Interviewer: The target is a bacterial PorV/PorQ family protein: MTDNKMKIFKICFLAAAVNFLLFHSSPLSAETGRSGASFLKIAPTAGSEAMGGAYTAAASGIGALYYNPAGMVYGRQAQAGFTHTAWIQGMTYDFAGSIVPVLWGNLGISVISMRSGEIDGRDSDGKETADFESSDTAFTVSAARELNGKNMLGVNVKFIRQMIADESAEGFAVDMGAMRELTDKVSVGLSVRNLGPDMKFIEEKYPLPLTFTLGGMFKFAGVFGLTADMAYEPVDEKKTFRMGMQLAPARFMVLRAGYMMKAVSAIYGNAESDSFDEDEGLGGGVGFNFGSYALDYSIKPYADLGTSQRVSFRIKF

The starting minibinder is: MSREEYLRLKAKYSYHLGKIKILYRIYKRFVKKLKNKKDPEDRKKYRYYKRKYRWWRRQLRIALSLM

In silico complex, binder last:
């Protein structure tokens, strides 16, 4: 067995062990559904959503800014991207980001914005009262570096603001990511997302949706890719499994499909959580590449609540 | 209300349920702390927080009724 294969397994094992052992926040944080800022868990780009959010080992380009900042290193050109999401029932979710290669690695910035539109208020008799609005925004600065051609690291620093009616909360968080190309066909990825202090409305604190993810990608036949992610959210004690596949039937075209399955804790059976931010189910999409441009589309049904559609555009310079 | 309006309200209130619960609890606690205070400045604060408490309680009731 080669010395390099042993080092790879040790690094991956240590990263997973550290991920699991060091980021438990508190023994008294056992209540399910306690984390806030759930917009931080929504996939920001069409390509990644179409893969069911199984993107941690497949992260590259603009999508890497969210899922795994280590993936920024795959771009050798400056690039910018924008995604508009017609989310369910008139809510919108927008993403914009840019990545610039520099001498020692890559730098990135991005912003996400979730807007609810007008929410009709009602009194106890069901009569309309004054409307109110809500918005959630995160601004991110990112850096990534390739260590030795096969190993990549990345970091995000995020500034978060949530608003509802005339109230606001602000916070910040750090993401960390790593990726390793084990072979020409196999990659692994590891991420920690939303590590930071509690956010606060007035005087009441709530934790961020801290998430540990281990992902893998397998590419074969030059045109197929399979992805899988396992995620753990210690605050909510929620485990999630995501799968994705992609097929490039032509150089200009990619087809994607994905599925997210939530595993529940054996202790709790059916975990009590905000049902809205748990997107179990199928999704899919199509992408087109033409020169320096790419256009991606995704669709994900939300049962009776309707469907979410995303359009992503990316340009390389 | 129409089915379209119901689904729109359900989606929006469900998405914001966490924030609504937080603000409801905050203003409930503020009202409780000031309930028996006699100082005129505390009485002004009590009236303000009671208005906010009632408003956020109503939003929580609406949200729960749509579930």
């Amino acid at each position: 067995m080669t010395d390099n294969k042993m080092k790879i397994f040790k690094i991956c094992f240590l990263a997973a062990a550290v991920n699991f052992l060091l980021f438990h926040s508190s023994p008294l944080s056992a209540e399910t559904g306690r984390s806030g800022a759930s917009f931080l868990k929504i996939a920001p780009t069409a390509g990644s959503e179409a893969m069911g959010g199984a993107y941690t080992a497949a992260a590259s380009g603009i999508g890497a800014l969210y899922y795994n900042p280590a993936g920024m290193v795959y771009g050798r050109q400056a690039q910018a991207g924008f995604t508009h999401t017609a989310w369910i029932q008139g809510m919108t979710y927008d993403f914009a980001g840019s990545i610039v290669p520099v001498l020692w690695g890559n730098l990135g910035i991005s912003v996400i914005s979730m807007r609810s539109g007008e929410i009709d208020g009602r009194d106890s008799d069901g009569k309309e009262t004054a409307d109110f609005e809500s918005s959630d925004t995160a601004f991110t600065v990112s850096a990534a570096r390739e260590l030795n051609g096969k190993n990549m690291l990345g970091v995000n620093v995020k500034f978060i603001r949530q608003m509802i009616a005339d109230e606001s909360a602000e916070g910040f968080a750090v993401d960390m990511g790593a990726m390793r190309e084990l072979t020409d066909k196999v990659s692994v990825g590891l991420s920690v997302r939303n590590l930071g202090p509690d956010m606060k409305f007035i005087e009441e604190k709530y934790p961020l949706p801290l998430t540990f993810t281990l992902g893998g990608m397998f590419k074969f036949a030059g045109v197929f890719g399979l992805t899988a992610d396992m995620a753990y959210e210690p605050v909510d004690e929620k485990k999630t499994f995501r799968m994705g596949m992609q097929l490039a039937p032509a150089r200009f075209m990619v087809l994607r499909a994905g599925y997210m399955m939530k595993a529940v804790s054996a202790i709790y059976g059916n975990a009590e959580s905000d049902s809205f931010d748990e997107d179990e189910g199928l999704g899919g999409g199509v992408g087109f590449n033409f020169g320096s441009y790419a256009l991606d589309y995704s669709i994900k049904p939300y049962a009776d609540l309707g469907t979410s559609q995303r359009v992503s555009f990316r340009i390389k310079f | 209300m129409s089915r379209e309006e119901y689904l729109r309200l359900k989606a929006k209130y469900s998405y914001h349920l966490g924030k609504i619960k937080i603000l409801y609890r905050i203003y409930k606690r503020f009202v409780k702390k000031l309930k028996n205070k006699k100082d005129p400045e505390d009485r002004k604060k009590y009236r303000y927080y009671k208005r906010k408490y009632r408003w956020w309680r109503r939003q929580l009731r609406i949200a729960l009724s749509l579930m």

Designer: Every structure and every effect on binding here is a computational prediction, not a measurement.

Interviewer: The binder's Arg29, on helix 1, forms salt bridges with target Glu203 and Glu204. Does changing arginine 29 to asparagine give the target a stronger partner?

Designer: No, a predicted equivalent, so the starting design remains our template. Asn29 holds no steady contact, but binder Lys33 picks up target Glu203, which may compensate.

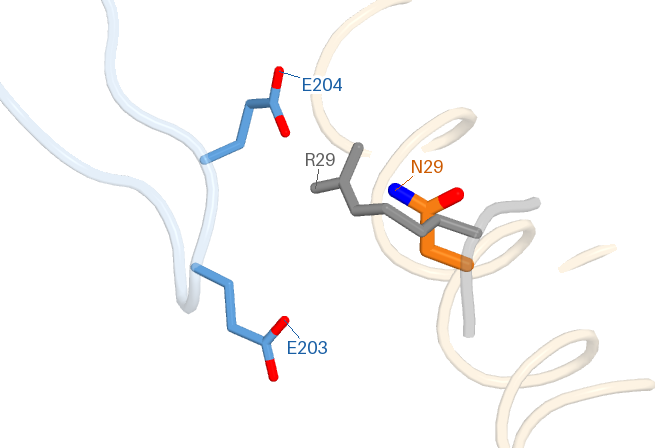
Arginine 29 to asparagine, with the old side chain gray, the new one orange, and target Glu203 and Glu204 blue. The close-ups each come from a single predicted structure, whose polar contacts are dashed; some don't hold up in repeat predictions, and the text doesn't count them.

Interviewer: At that same salt-bridging position, is arginine 29 to tyrosine tolerated without loss of affinity?

Designer: No, predicted affinity falls sharply, and the binder cannot be placed reliably. Since asparagine also removes the charge, the bulky ring is the likelier problem.

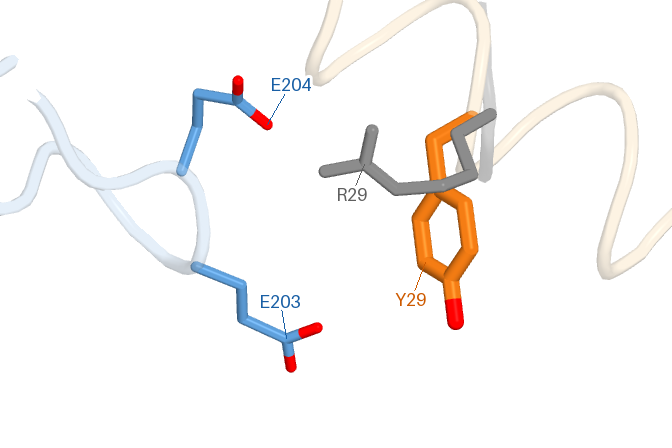
Arginine 29 to tyrosine, beside target Glu203 and Glu204.

Interviewer: Binder Leu23 rests against target Glu167 and Phe201. Tell me whether leucine 23 to tyrosine affects binding.

Designer: It seems to: predicted binding weakens greatly. No dependable bound structure emerges, so I can only infer that tyrosine is too large here.

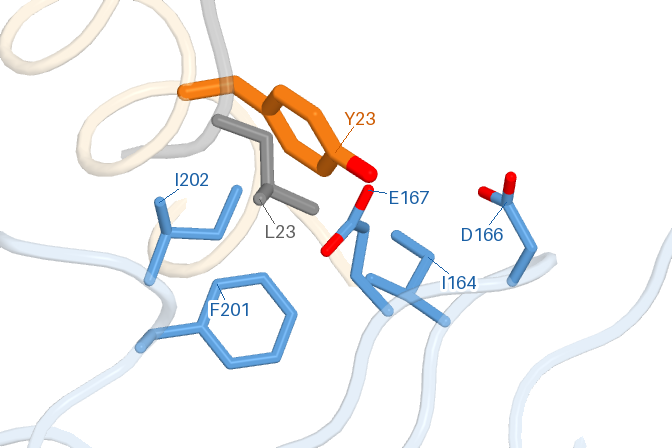
Leucine 23 to tyrosine, near target Glu167, Phe201 and Ile202.

Interviewer: Binder Ile26 touches target Phe201, Ile202 and Glu204. Suppose we change isoleucine 26 to alanine. Would the binder be poorer?

Designer: No, it is predicted to be far better, and this candidate becomes the template. Ala26 touches only target Ile202, which binder Leu23 now also reaches, while binder Arg29 loses its bridge to target Glu203. A smaller side chain may let the helix settle more comfortably.

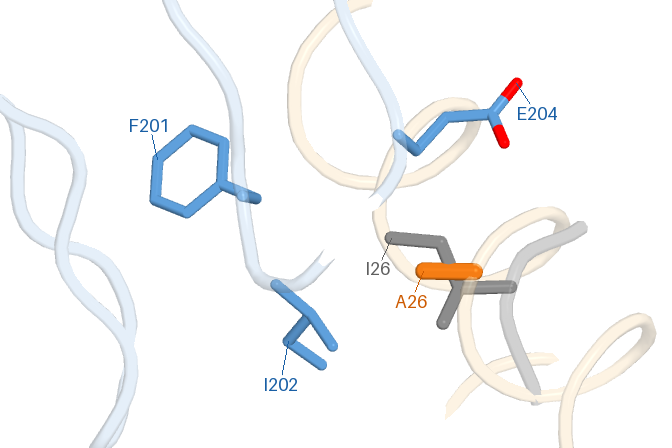
Isoleucine 26 to alanine, facing target Phe201, Ile202 and Glu204.

Interviewer: Binder Leu9, early in helix 1, lies against target Asp120. With leucine 9 to lysine, does it bind less or more avidly than the template?

Designer: About equally avidly, by prediction, so leucine stays. Lys9 sits near target Arg122, whose like charge may cancel any attraction to the aspartate.

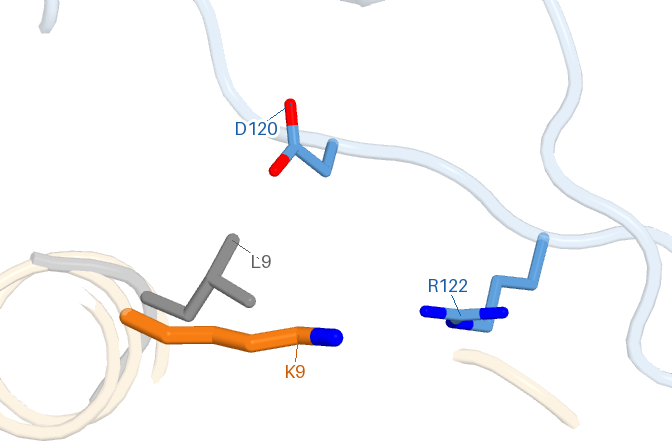
Leucine 9 to lysine, beside target Asp120 and Arg122.

Interviewer: Binder Ile20 only grazes target Ile164. What would you expect from isoleucine 20 to valine?

Designer: Expect much weaker binding. Val20 still grazes that residue, and binder Lys19 gains a hydrogen bond to the backbone of target Ser135. The contacts don't explain this loss.

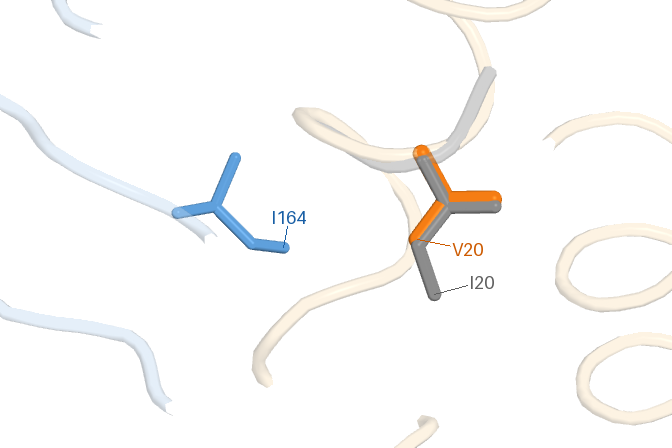
Isoleucine 20 to valine, next to target Ile164.

Interviewer: On helix 2, binder Trp56 lies against target Ile164 and Ala165. Does tryptophan 56 to phenylalanine make a stronger partner?

Designer: No, a far weaker one is predicted. Phe56 has no lasting target contact, and binder Tyr15 loses touch with target Trp87. The smaller ring probably cannot reach the hydrophobic patch that tryptophan covers.

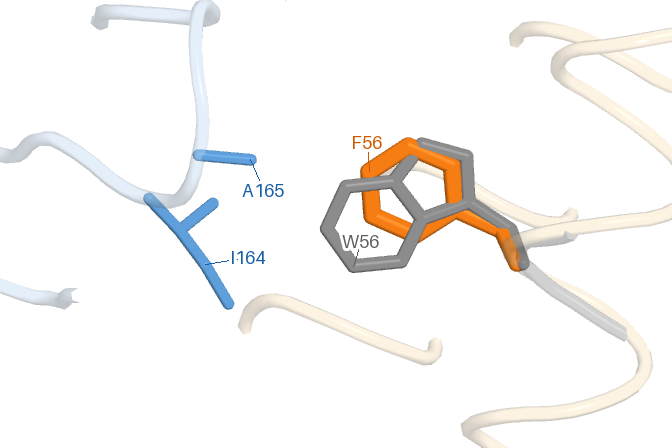
Tryptophan 56 to phenylalanine, with target Ile164 and Ala165.

Interviewer: In the Ala26 template, binder Leu23 touches target Glu167, Phe201 and Ile202. Is leucine 23 to tyrosine tolerated in this setting?

Designer: No, modelled affinity again drops steeply, with no trustworthy placement. Shrinking the nearby side chain apparently does not make room for tyrosine.

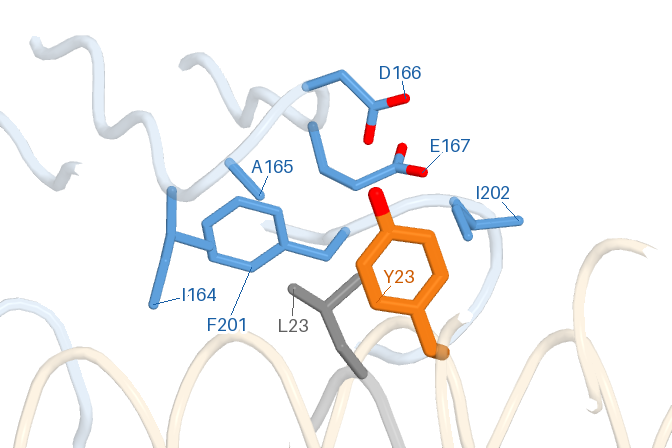
Leucine 23 to tyrosine, laid onto the template's pose near target Glu167, Phe201 and Ile202.

Interviewer: Binder Glu4 just brushes target Gln89. Does glutamate 4 to glutamine affect binding?

Designer: It doesn't appear to in the prediction, so the template stands. Gln4 hydrogen-bonds to that glutamine, but such a peripheral bond may merely replace one with water.

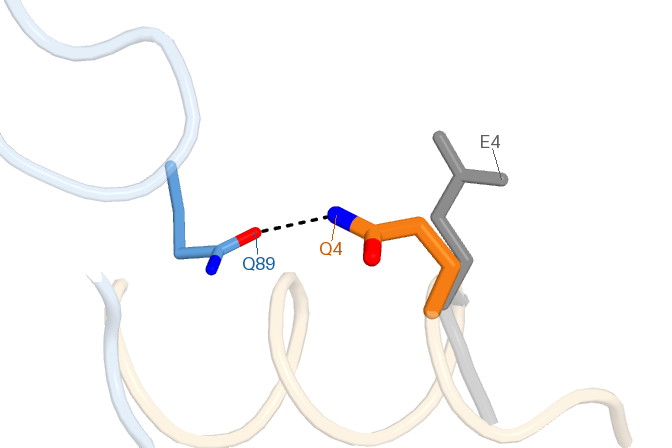
Glutamate 4 to glutamine, beside target Gln89.

Interviewer: Binder Phe30 leans on Ile202 and Glu203 in a target loop. Would phenylalanine 30 to leucine make a poorer binder?

Designer: No, a better one by computation, and the change joins the template. Leu30 keeps only the contact with target Ile202, while binder Leu23 loses its own. A smaller hydrophobic group may fit this loop more easily.

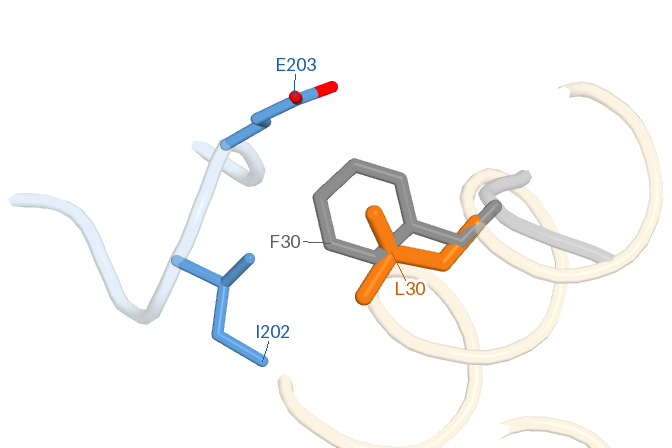
Phenylalanine 30 to leucine, with target Ile202 and Glu203.

Interviewer: Binder Ala11 sits against target Gln89. Does the candidate with alanine 11 to glutamine bind less or more avidly?

Designer: Far less avidly, as modelled. Gln11 reaches target Met91 and Leu305, hydrogen-bonding to the latter's backbone, but binder Glu5 loses its salt bridge to target Arg122. The longer side chain may displace this end of the helix.

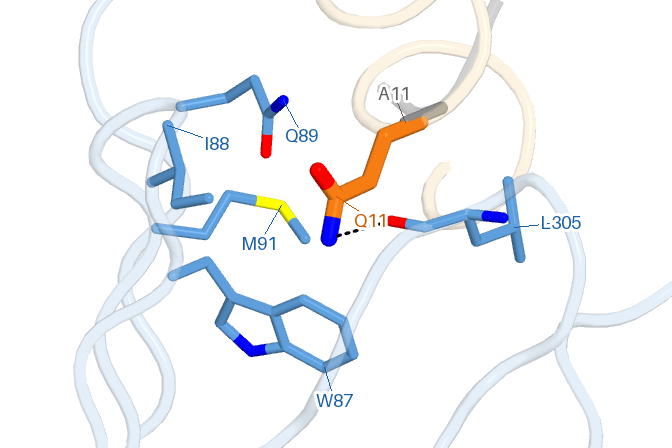
Alanine 11 to glutamine, among target Ile88, Gln89, Met91 and Leu305.

Interviewer: Binder Lys19 forms a salt bridge with target Asp136, hydrogen-bonds to Ser134 and the Met163 backbone, and touches Gln162, Ile164 and Phe201. What should I expect from lysine 19 to serine?

Designer: Expect roughly unchanged binding, so lysine stays. Ser19 retains only target Ile164. Perhaps lysine's many interactions just repay the cost of stripping water from its charge.

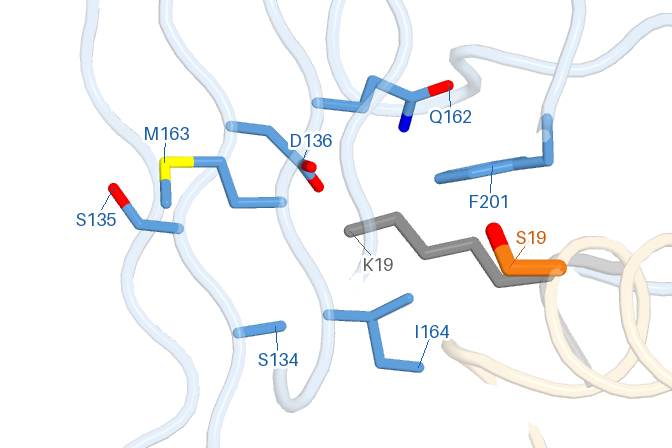
Lysine 19 to serine, among target Ser134, Asp136, Gln162, Ile164 and Phe201.

Interviewer: Binder Lys33 pairs with target Glu203 in this template. Does lysine 33 to histidine give a stronger partner?

Designer: No, a computed equivalent, which is not carried forward. His33 makes no stable contact, suggesting that this salt bridge is dispensable.

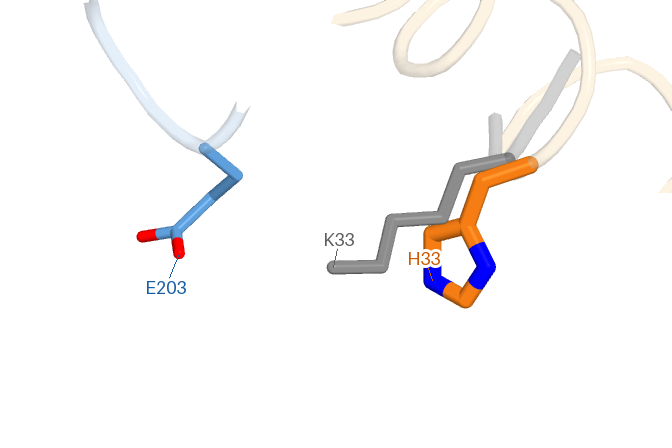
Lysine 33 to histidine, near target Glu203.

Interviewer: The binder's terminal Met67 has no persistent target contact. Is methionine 67 to glutamate tolerated?

Designer: Yes, with predicted affinity about the same, and the template stands. Glu67 doesn't engage the target either, so its charge probably matters little.

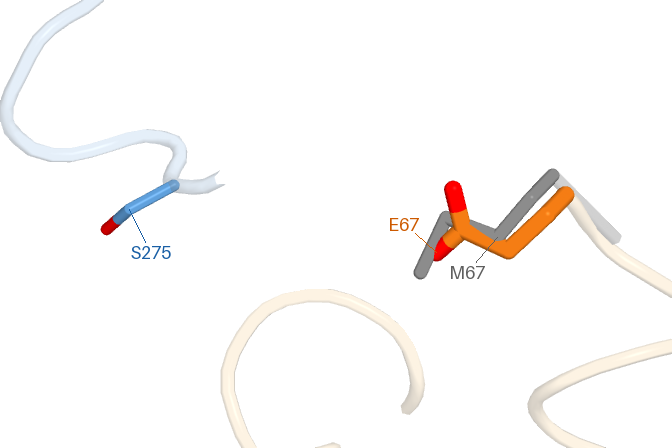
Methionine 67 to glutamate, with target Ser275.

Interviewer: Binder His16 touches target Ile119 and Ser134, hydrogen-bonding to the serine. Tell me whether histidine 16 to asparagine affects binding.

Designer: It seems to: predicted binding improves, making this the new template. Asn16 keeps the hydrogen bond and touches target Ile164 instead of Ile119. The compact amide may supply the same bond with an easier fit against the target's strands.

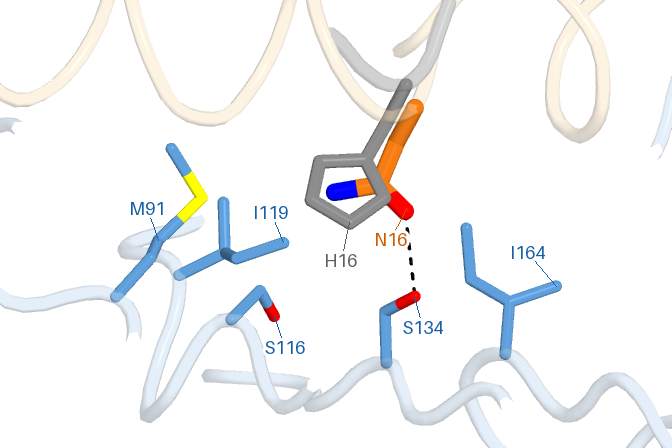
Histidine 16 to asparagine, among target Ile119, Ser134 and Ile164.

Interviewer: Binder Arg8 skims target Gln89 and Asp120. Suppose we change arginine 8 to glycine. Would binding be poorer?

Designer: No, it is predicted to be about as good, and arginine stays. The Gly8 backbone hydrogen-bonds to target Gln89, and the long side chain seems to contribute little.

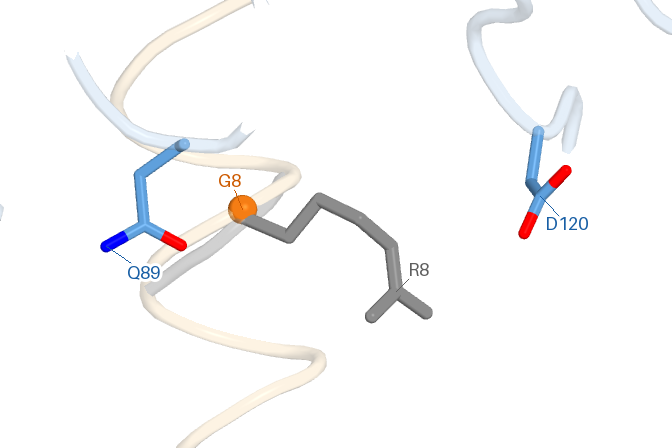
Arginine 8 to glycine, near target Gln89 and Asp120.

Interviewer: On helix 2, binder Lys52 forms a salt bridge with target Asp166. With lysine 52 to glutamate, does it bind less or more avidly?

Designer: Less avidly, by prediction. Glu52 has no steady partner. Reversing the charge removes the bridge and probably adds repulsion from target Asp166 and Glu167.

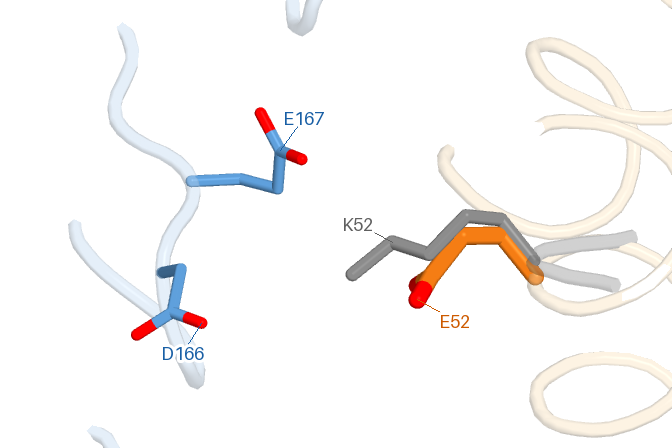
Lysine 52 to glutamate, beside target Asp166 and Glu167.

Interviewer: Which candidate is best overall?

Designer: The one combining isoleucine 26 to alanine, phenylalanine 30 to leucine and histidine 16 to asparagine. It is predicted to bind far better than the start, with a confidently modelled interface: MSREEYLRLKAKYSYNLGKIKILYRAYKRLVKKLKNKKDPEDRKKYRYYKRKYRWWRRQLRIALSLM

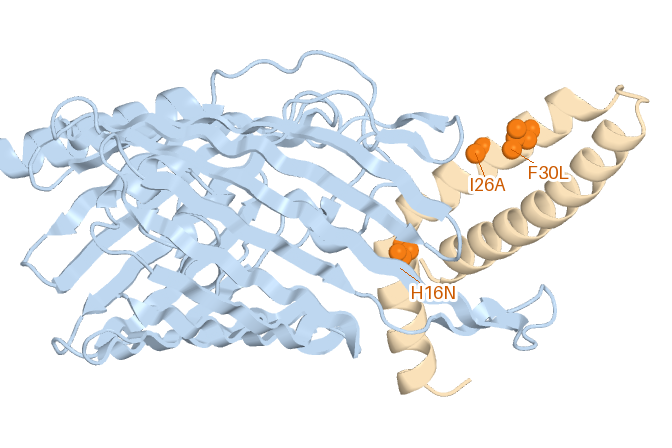
The final complex, with the target pale blue, the binder pale orange, and side chains that differ from the start as orange spheres.

Interviewer: So what does this target want from a binder?

Designer: The predictions favor modestly sized side chains along helix 1: Ala11 by target Ile88 and Gln89, polar Asn16 at target Ser134, and nonpolar Leu23, Ala26 and Leu30 around target Phe201 and Ile202. They also favor isoleucine over valine at binder position 20, for unclear reasons. On helix 2, they favor the large Trp56 ring over target Ile164 and Ala165, and positive Lys52 facing target Asp166. Binder Lys12, Tyr13, Tyr15 and Ile22 also make broad contacts, though no candidate tests them.

The changes to avoid, as modelled, are tyrosine at binder position 23 or 29, glutamine at 11, a smaller ring at 56 and a negative charge at 52. Several salt bridges appear individually expendable, and overall the predictions favor a comfortable fit over additional contacts.